The binder covers a surface made of two helical patches and the loops beside them, where acidic and basic side chains mix with nonpolar ones. The surface belongs to an HTH luxR-type domain-containing protein from Micromonospora, and the binder is an antibody Fv, numbered sequentially along VH and VL. All structures and binding effects here are computed rather than measured.

Target: MTAPAAQAPAVEISPTDLRALRFLAAGYTVRQTGTRLGLTGSAIAMRLLRMREHIGATTNAHAIAIAVRTGQLDLTETTR

Starting design, the first working design: VH: QVQLVQSGAELKKPGSSVKVSCKASGYSLTSRIVNWVKQAPGQGLEWIGRILALNGSTHYNQDFKDKATLTVDKSTNTAYMELSSLRSEDTAVYYCARQADHSLLDWGQGTLVTVSS VL: DIQMTQSPSTLSASVGDRVTITCKASENVGFRLSWYQQKPGKAPKLLIYGASFGKTGVPSRFSGSGSGTDFTLTISSLQPDDFATYYCGQLKLYSGTFGQGTKVEVK

Co-folded model of the target and the binder:
């Protein structure tokens, strides 16, 4: 087993992208997520692609898992 | 039921050290970020630093880099802050808090550390 | 080091008043702004995160707004339980600072 120090440091996910991941985790589609954020369907899709590339995620579900694993997103918290 | 429970008040002499514990219940610290915050008597909140329990990565406020040491024991689900070379200005309530969404969601009840000769 | 400046430092108000507290950051923090309530002898409690999102269980009379450097916490109709000290805080993944606090006290 390699030493834990070989893991890359956590990459910070922006507040807007964390908000998007929270909506996706709540079951909203990408388009619906864009609407909640005041973004067009193409704008939110591009934003999520860039976020995935930034953090090394292959899918939005993978991005959610990374955010939760690194402590940046807490899905046990519900918003009002 | 999600809670951070801190160790009890400490009365210390100058030059000594203290280790404050912060035990999580209702969730695992393994995938969490724990922050520590100082509040001197009658004063506001001062950020000390944080630790990502996943890999032990720490970041400190410059003012505390030679004062505080943060660790996590994943097997006991407990975060620790050690304060070294205690001085009277270290007298304060110290809080642990869990970070997510760029905010401090859950706070421990606080630990009063009093440093007096 | 990002400095957070709250105004006012102290505010006298009556039940039913609309209360507004401001927080100014020394540099652009985007939406990385949270608001906390603290009562004497108690730990702070998160009210608002991401500049404008209410934490679960926080009454809807608490609202946050702003982005960049200028942020506002509003209590639309002050209740007896709302007399407390309020702090803004900015937290990046690897650093953080708080405002000096605003005490809201009975008029």
């Amino acid at each position: 087993m390699t030493a834990p120090a070989a893991q890359a440091p956590a990459v910070e996910i922006s507040p807007t992208d964390l908000r998007a991941l929270r909506f996706l985790a709540a079951g909203y589609t990408v388009r619906q997520t864009g609407t909640r954020l005041g973004l067009t369907g193409s704008a939110i899709a591009m934003r999520l692609l860039r976020m995935r590339e930034h953090i090394g995620a292959t899918t939005n579900a993978h991005a959610i898992a990374i955010a939760v694993r690194t402590g940046q997103l807490d899905l046990t918290e519900t918003t009002r | 039921q999600v809670q951070l429970v801190q160790s009890g008040a400490e009365l210390k002499k100058p030059g000594s050290s203290v280790k404050v514990s912060c035990k999580a219940s209702g969730y695992s610290l393994t995938s969490r970020i724990v922050n520590w915050v100082k509040q001197a008597p009658g004063q506001g909140l001062e950020w000390i630093g944080r630790i990502l329990a996943l890999n032990g990565s720490t970041h400190y406020n410059q003012d505390f880099k030679d004062k505080a040491t943060l660790t996590v024991d994943k097997s006991t689900n407990t975060a620790y802050m050690e304060l070294s070379s205690l001085r009277s200005e270290d007298t304060a309530v110290y809080y642990c808090a869990r970070q997510a969404d760029h905010s401090l969601l859950d706070w421990g009840q606080g630990t009063l550390v009093t440093v007096s000769s | 080091d990002i400095q957070m400046t709250q105004s006012p430092s102290t505010l006298s108000a009556s039940v039913g008043d609309r209360v507004t507290i401001t927080c100014k950051a020394s540099e652009n923090v985007g939406f990385r702004l949270s608001w906390y309530q603290q009562k004497p002898g108690k730990a702070p409690k998160l009210l608002i995160y991401g500049a404008s999102f209410g934490k679960t269980g926080v009454p809807s009379r608490f609202s946050g707004s702003g982005s960049g450097t200028d942020f506002t916490l509003t209590i639309s109709s002050l209740q007896p339980d709302d007399f407390a000290t309020y702090y803004c805080g900015q937290l990046k993944l690897y650093s953080g600072t708080f405002g000096q606090g605003t005490k809201v006290e009975v008029k």

What's the binding verdict on VL L93Y? Unfavorable: weaker binding is predicted. In CDR-L3, Leu93 rests against target Ala10, Glu12 and Gln72, and its backbone hydrogen-bonds to Glu12. The larger tyrosine may not fit there, but this candidate cannot be placed reliably enough to tell. Leucine stays.

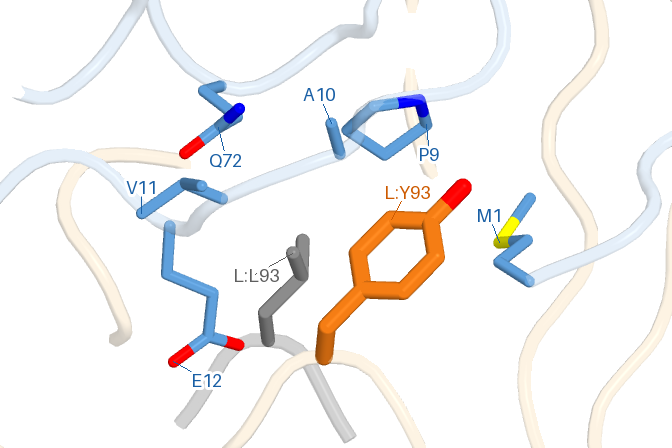
VL L93Y, with the old side chain gray, the new one orange, and target residues including Ala10, Glu12 and Gln72 blue. The close-ups each come from a single predicted structure, whose polar contacts are dashed; the text goes by what most predictions agree on, which may be fewer bonds.

Might VH D101W be expected to bind better or more poorly? Far poorer binding is expected. Asp101 in CDR-H3 forms a salt bridge with target Arg22 and a backbone-to-backbone hydrogen bond with target Gln72. The tryptophan candidate has no dependable bound arrangement, plausibly because a bulky neutral ring replaces a small charge partner. Aspartate stays.

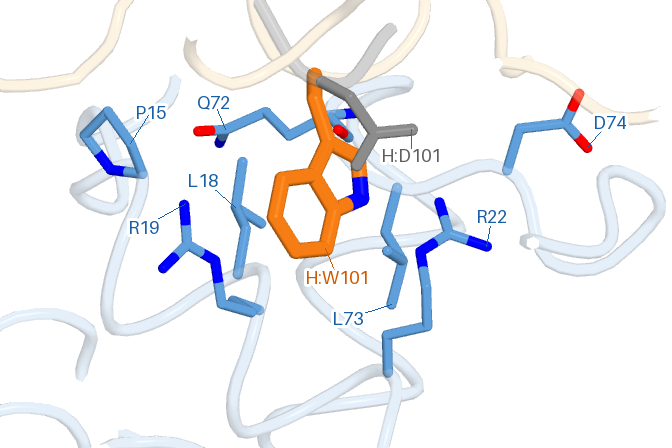
VH D101W laid onto the earlier design's pose, near target Arg22, Gln72 and Asp74.

How would you describe the impact of VH S31N/L105R on binding? Positive, the prediction says. VH Leu105 only leans on target Glu77, whereas arginine forms a salt bridge with it. VH residue 31 touches target Arg69 before and after, and VH Leu54 now joins it. The charge pair is an appealing explanation, but the two replacements cannot be credited separately. Both enter the working design.

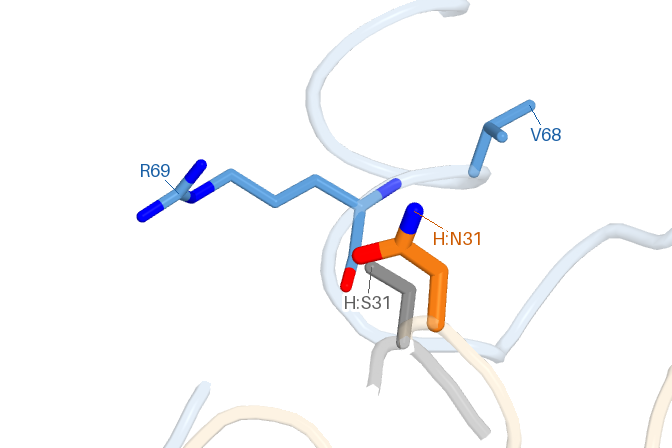
VH S31N beside target Val68 and Arg69.

What's the verdict on VL F31V? Favorable: stronger binding is predicted. In CDR-L1, both side chains lie against target Pro15, so a small nonpolar group seems sufficient. VH Ile33 gains contact with target Thr70, while VL Arg32 stops packing against target Glu12 and VL Tyr49 loses a hydrogen bond to target Arg19. These mixed shifts do not clearly explain the gain. Valine is carried forward.

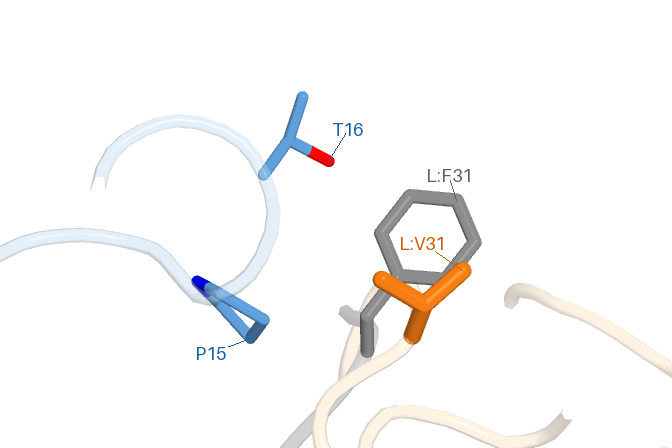
VL F31V beside target Pro15 and Thr16.

Might VH N31H/VL L93P bind better or more poorly? Much more poorly, by prediction. The histidine only grazes target Arg69. The proline still meets target Glu12 but gives up leucine's contacts with Ala10 and Gln72. The backbone hydrogen bond to Glu12 disappears, perhaps because proline has no amide hydrogen, and VL Tyr94 loses its bond to the target's Ala10 backbone. Either replacement could be responsible, and neither is kept.

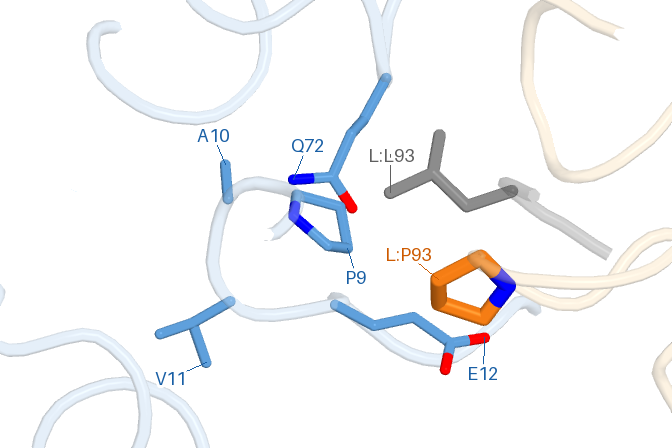
VL L93P with target Ala10, Glu12 and Gln72.

How would you describe the impact of VH L52K? Strongly negative, as modelled. Like leucine, the CDR-H2 lysine sits against target Thr70, and it adds a hydrogen bond to the Arg69 backbone. However, VH Asn31 and Ile33 lose their packing against target Arg69 and Thr70, respectively. A positive charge near Arg69 may unsettle the patch more than one bond can repay. Leucine stays.

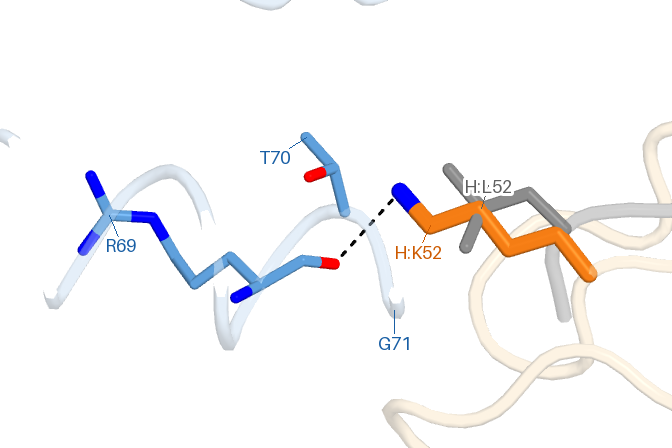
VH L52K with target Arg69, Thr70 and Gly71.

What's the binding verdict on VH R98G/VL G54D? Unfavorable: far weaker binding is predicted. VH Arg98 forms salt bridges with target Asp74 and Glu77, and glycine makes no lasting contact. VL residue 54 keeps its backbone hydrogen bond to target Arg80. Elsewhere, contacts with target Thr70 and Thr78 are lost, and like charges approach: VH Arg105 nears target Arg22, and VH Asp106 nears target Asp74. The missing bridges are a plausible cause, though neither replacement is tested alone. Both are dropped.

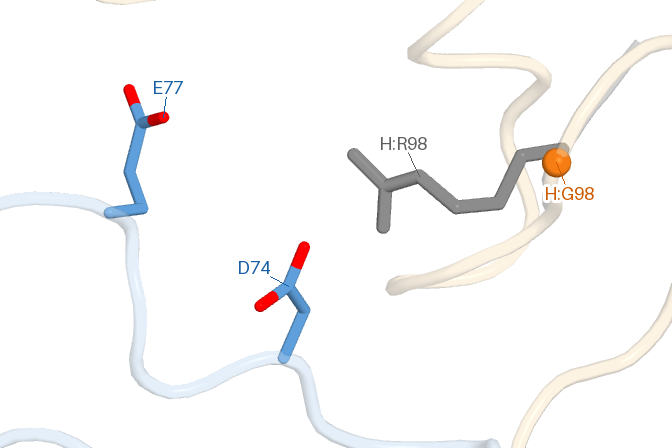
VH R98G with target Asp74 and Glu77.

Might VH A100V be expected to bind better or more poorly? Far poorer binding is expected. VH Ala100 only brushes target Gly71, Gln72 and Asp74, yet the valine candidate finds no trustworthy placement. Light contact need not mean spare room, and a branched side chain may crowd CDR-H3. Alanine stays.

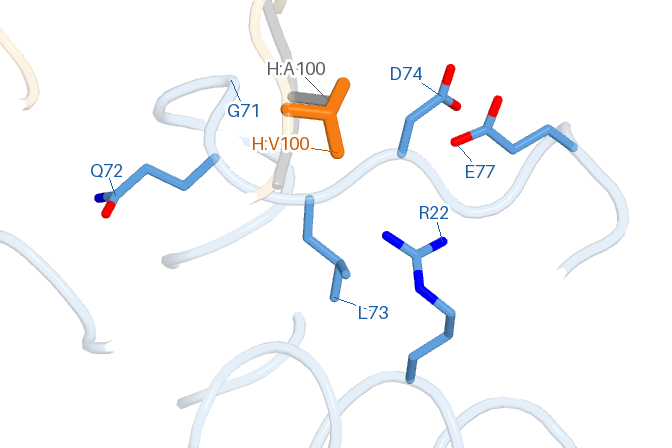
VH A100V near target Gly71, Gln72 and Asp74.

How would you describe the impact of VL R32S? Negative, according to the prediction. VL Arg32 pairs with the charge of target Glu12 and lies against Pro15, whereas serine hardly reaches Pro15. It is probably too short to do either job, and VL Tyr49's regained bond to target Arg19 does not make up the difference. Arginine stays.

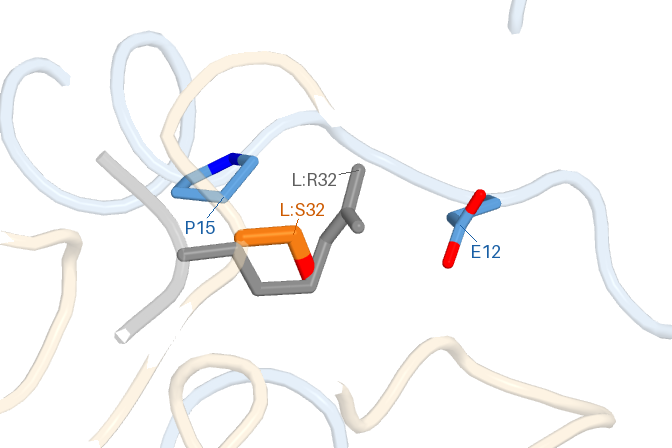
VL R32S with target Glu12 and Pro15.

What's the verdict on VH H102K? Unfavorable: much weaker binding is predicted. VH His102 hydrogen-bonds to target Glu12 and the Ile13 backbone while nestling against Glu12, Ser14 and Pro15. Lysine makes a salt bridge with Glu12, bonds to Gln72 and touches Pro15 and Leu18. It loses Ile13 and Ser14, however, and VH packing against target Arg69 and Thr70 falls away. The ring's shape and bonding geometry appear to matter more than charge. Histidine stays.

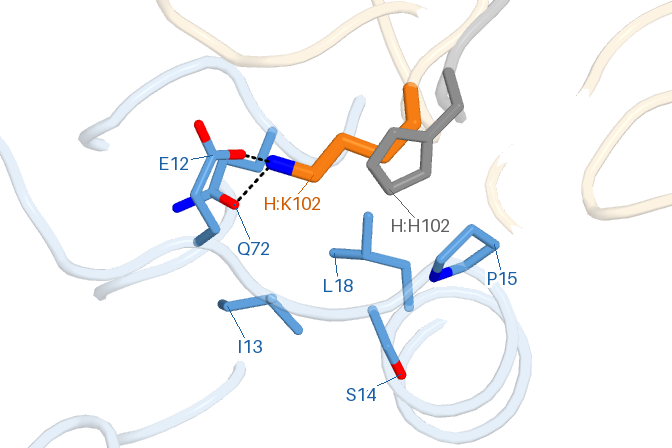
VH H102K among target Glu12, Ile13, Ser14, Pro15, Leu18 and Gln72.

Might VH N31V bind better or more poorly? Poorer binding is expected. VH Asn31 rests on target Arg69, while valine merely skims Val68, Arg69 and Gly71, and VH Ile33 slips off target Thr70. Serine and asparagine both held the Arg69 contact, unlike histidine and valine, which suggests a preference for small polar side chains. Asparagine stays.

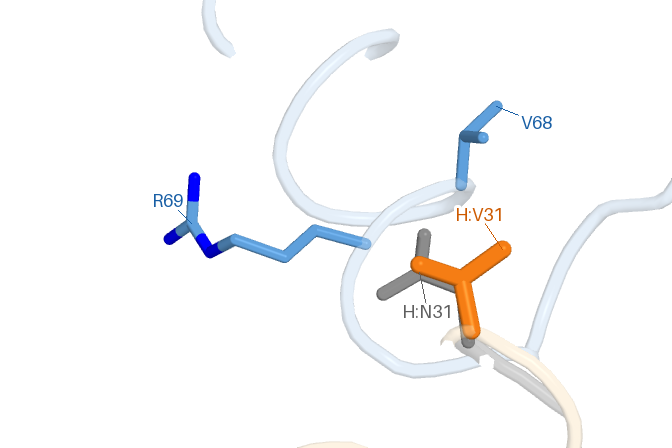
VH N31V beside target Val68 and Arg69.

How would you describe the impact of VL K92S? Positive, as computed. In CDR-L3, Lys92 lies against target Glu12, which serine scarcely reaches, so the local contact does not explain the result. The benefit may be indirect: VH Asn31 gains a hydrogen bond to the target's Arg69 backbone and VH Ile33 meets target Gln72, although VH Leu52 leaves target Thr70. Serine joins the working design.

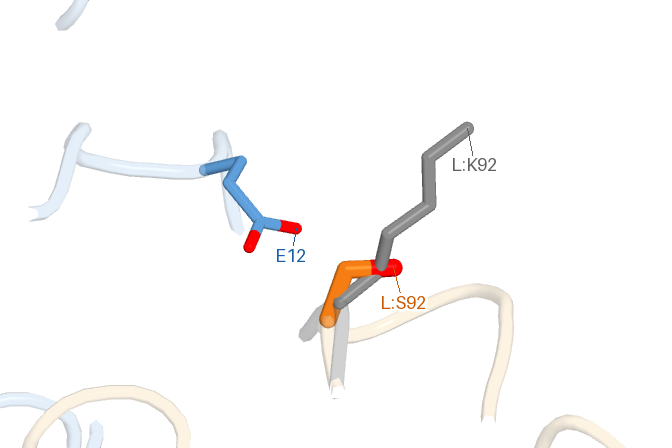
VL K92S beside target Glu12.

What's the binding verdict on VL F53L? Favorable: stronger binding is predicted. In CDR-L2, leucine covers target Arg19 as phenylalanine did, so the ring seems dispensable. The backbone of VH Ser57 gains a hydrogen bond to target Gln7, and VH Arg105 settles against target Glu77, perhaps reflecting a better overall fit. Leucine is carried forward.

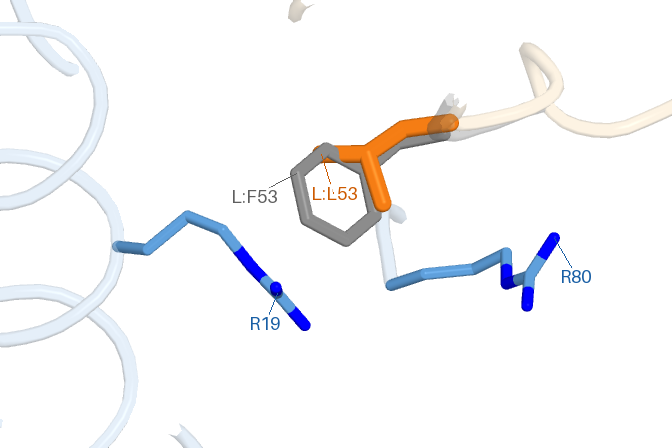
VL F53L with target Arg19 and Arg80.

Might VH S57M be expected to bind better or more poorly? More poorly, the prediction says. Methionine trades the backbone bond with target Gln7 for packing against Pro9 and Ala10. VH Leu52 regains target Thr70 and VL Arg32 bridges to target Glu12, but target Glu77 loses its packing with VH Arg105 and lies near the similarly charged VH Asp106. Those costs seem to outweigh the added contacts. Serine stays.

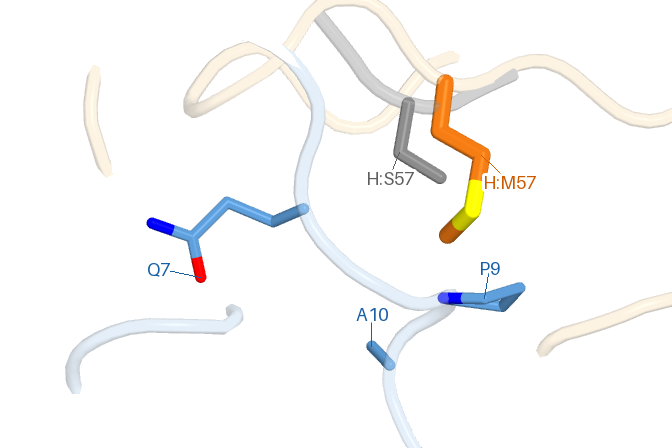
VH S57M with target Gln7, Pro9 and Ala10.

How would you describe the impact of VL G54S? Negligible, as modelled. Neither glycine nor serine touches the target consistently here, which may explain the tolerance. The bond from VH Ser57 to target Gln7 vanishes at no evident cost, suggesting that it is not essential. The working design is unchanged.

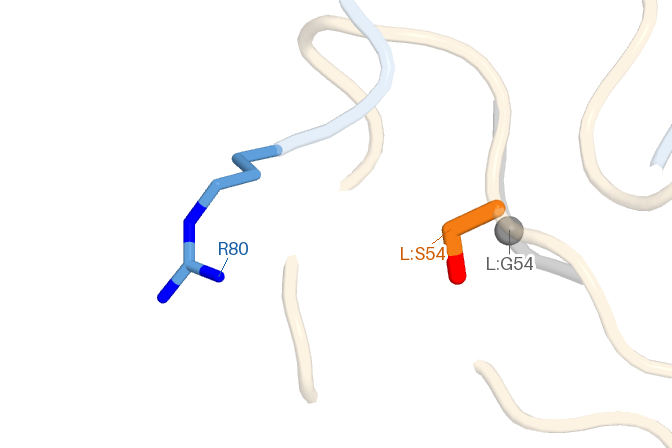
VL G54S with target Arg80.

The best design overall carries VH S31N/L105R and VL F31V/F53L/K92S. Its interface is modelled with confidence, and it is predicted to bind far better than the start.

Final design: VH: QVQLVQSGAELKKPGSSVKVSCKASGYSLTNRIVNWVKQAPGQGLEWIGRILALNGSTHYNQDFKDKATLTVDKSTNTAYMELSSLRSEDTAVYYCARQADHSLRDWGQGTLVTVSS VL: DIQMTQSPSTLSASVGDRVTITCKASENVGVRLSWYQQKPGKAPKLLIYGASLGKTGVPSRFSGSGSGTDFTLTISSLQPDDFATYYCGQLSLYSGTFGQGTKVEVK

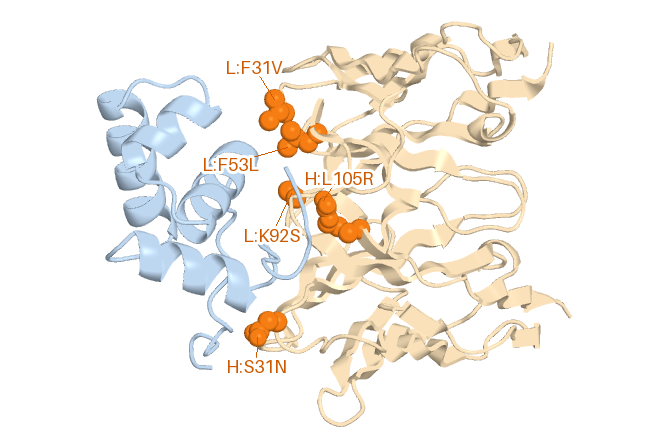
The whole final complex, with the target pale blue, the binder pale orange, and side chains that differ from the start as orange spheres.

The predictions favor a CDR-H3 that complements the target's charges: VH Asp101 for target Arg22, VH Arg98 for target Asp74 and Glu77, and VH Arg105 for Glu77, although both arginines were changed only in paired replacements. They also favor a small alanine at VH 100, histidine at VH 102 and leucine at VL 93, the last two engaging the target loop around Glu12.

Around this core, target Arg69 to Gln72 suits a small polar VH Asn31 alongside nonpolar VH Ile33 and Leu54. Target Pro15 suits VL Val31 and the long VL Arg32, and target Arg19 suits VL Leu53. Serine is preferred to lysine at VL 92, and aliphatic side chains to phenylalanine at VL 31 and 53. The predictions argue against extra bulk at VH 100, VH 101 or VL 93, lysine at VH 52 or 102, valine at VH 31, methionine at VH 57, and new contacts that disturb neighboring packing or bring like charges together.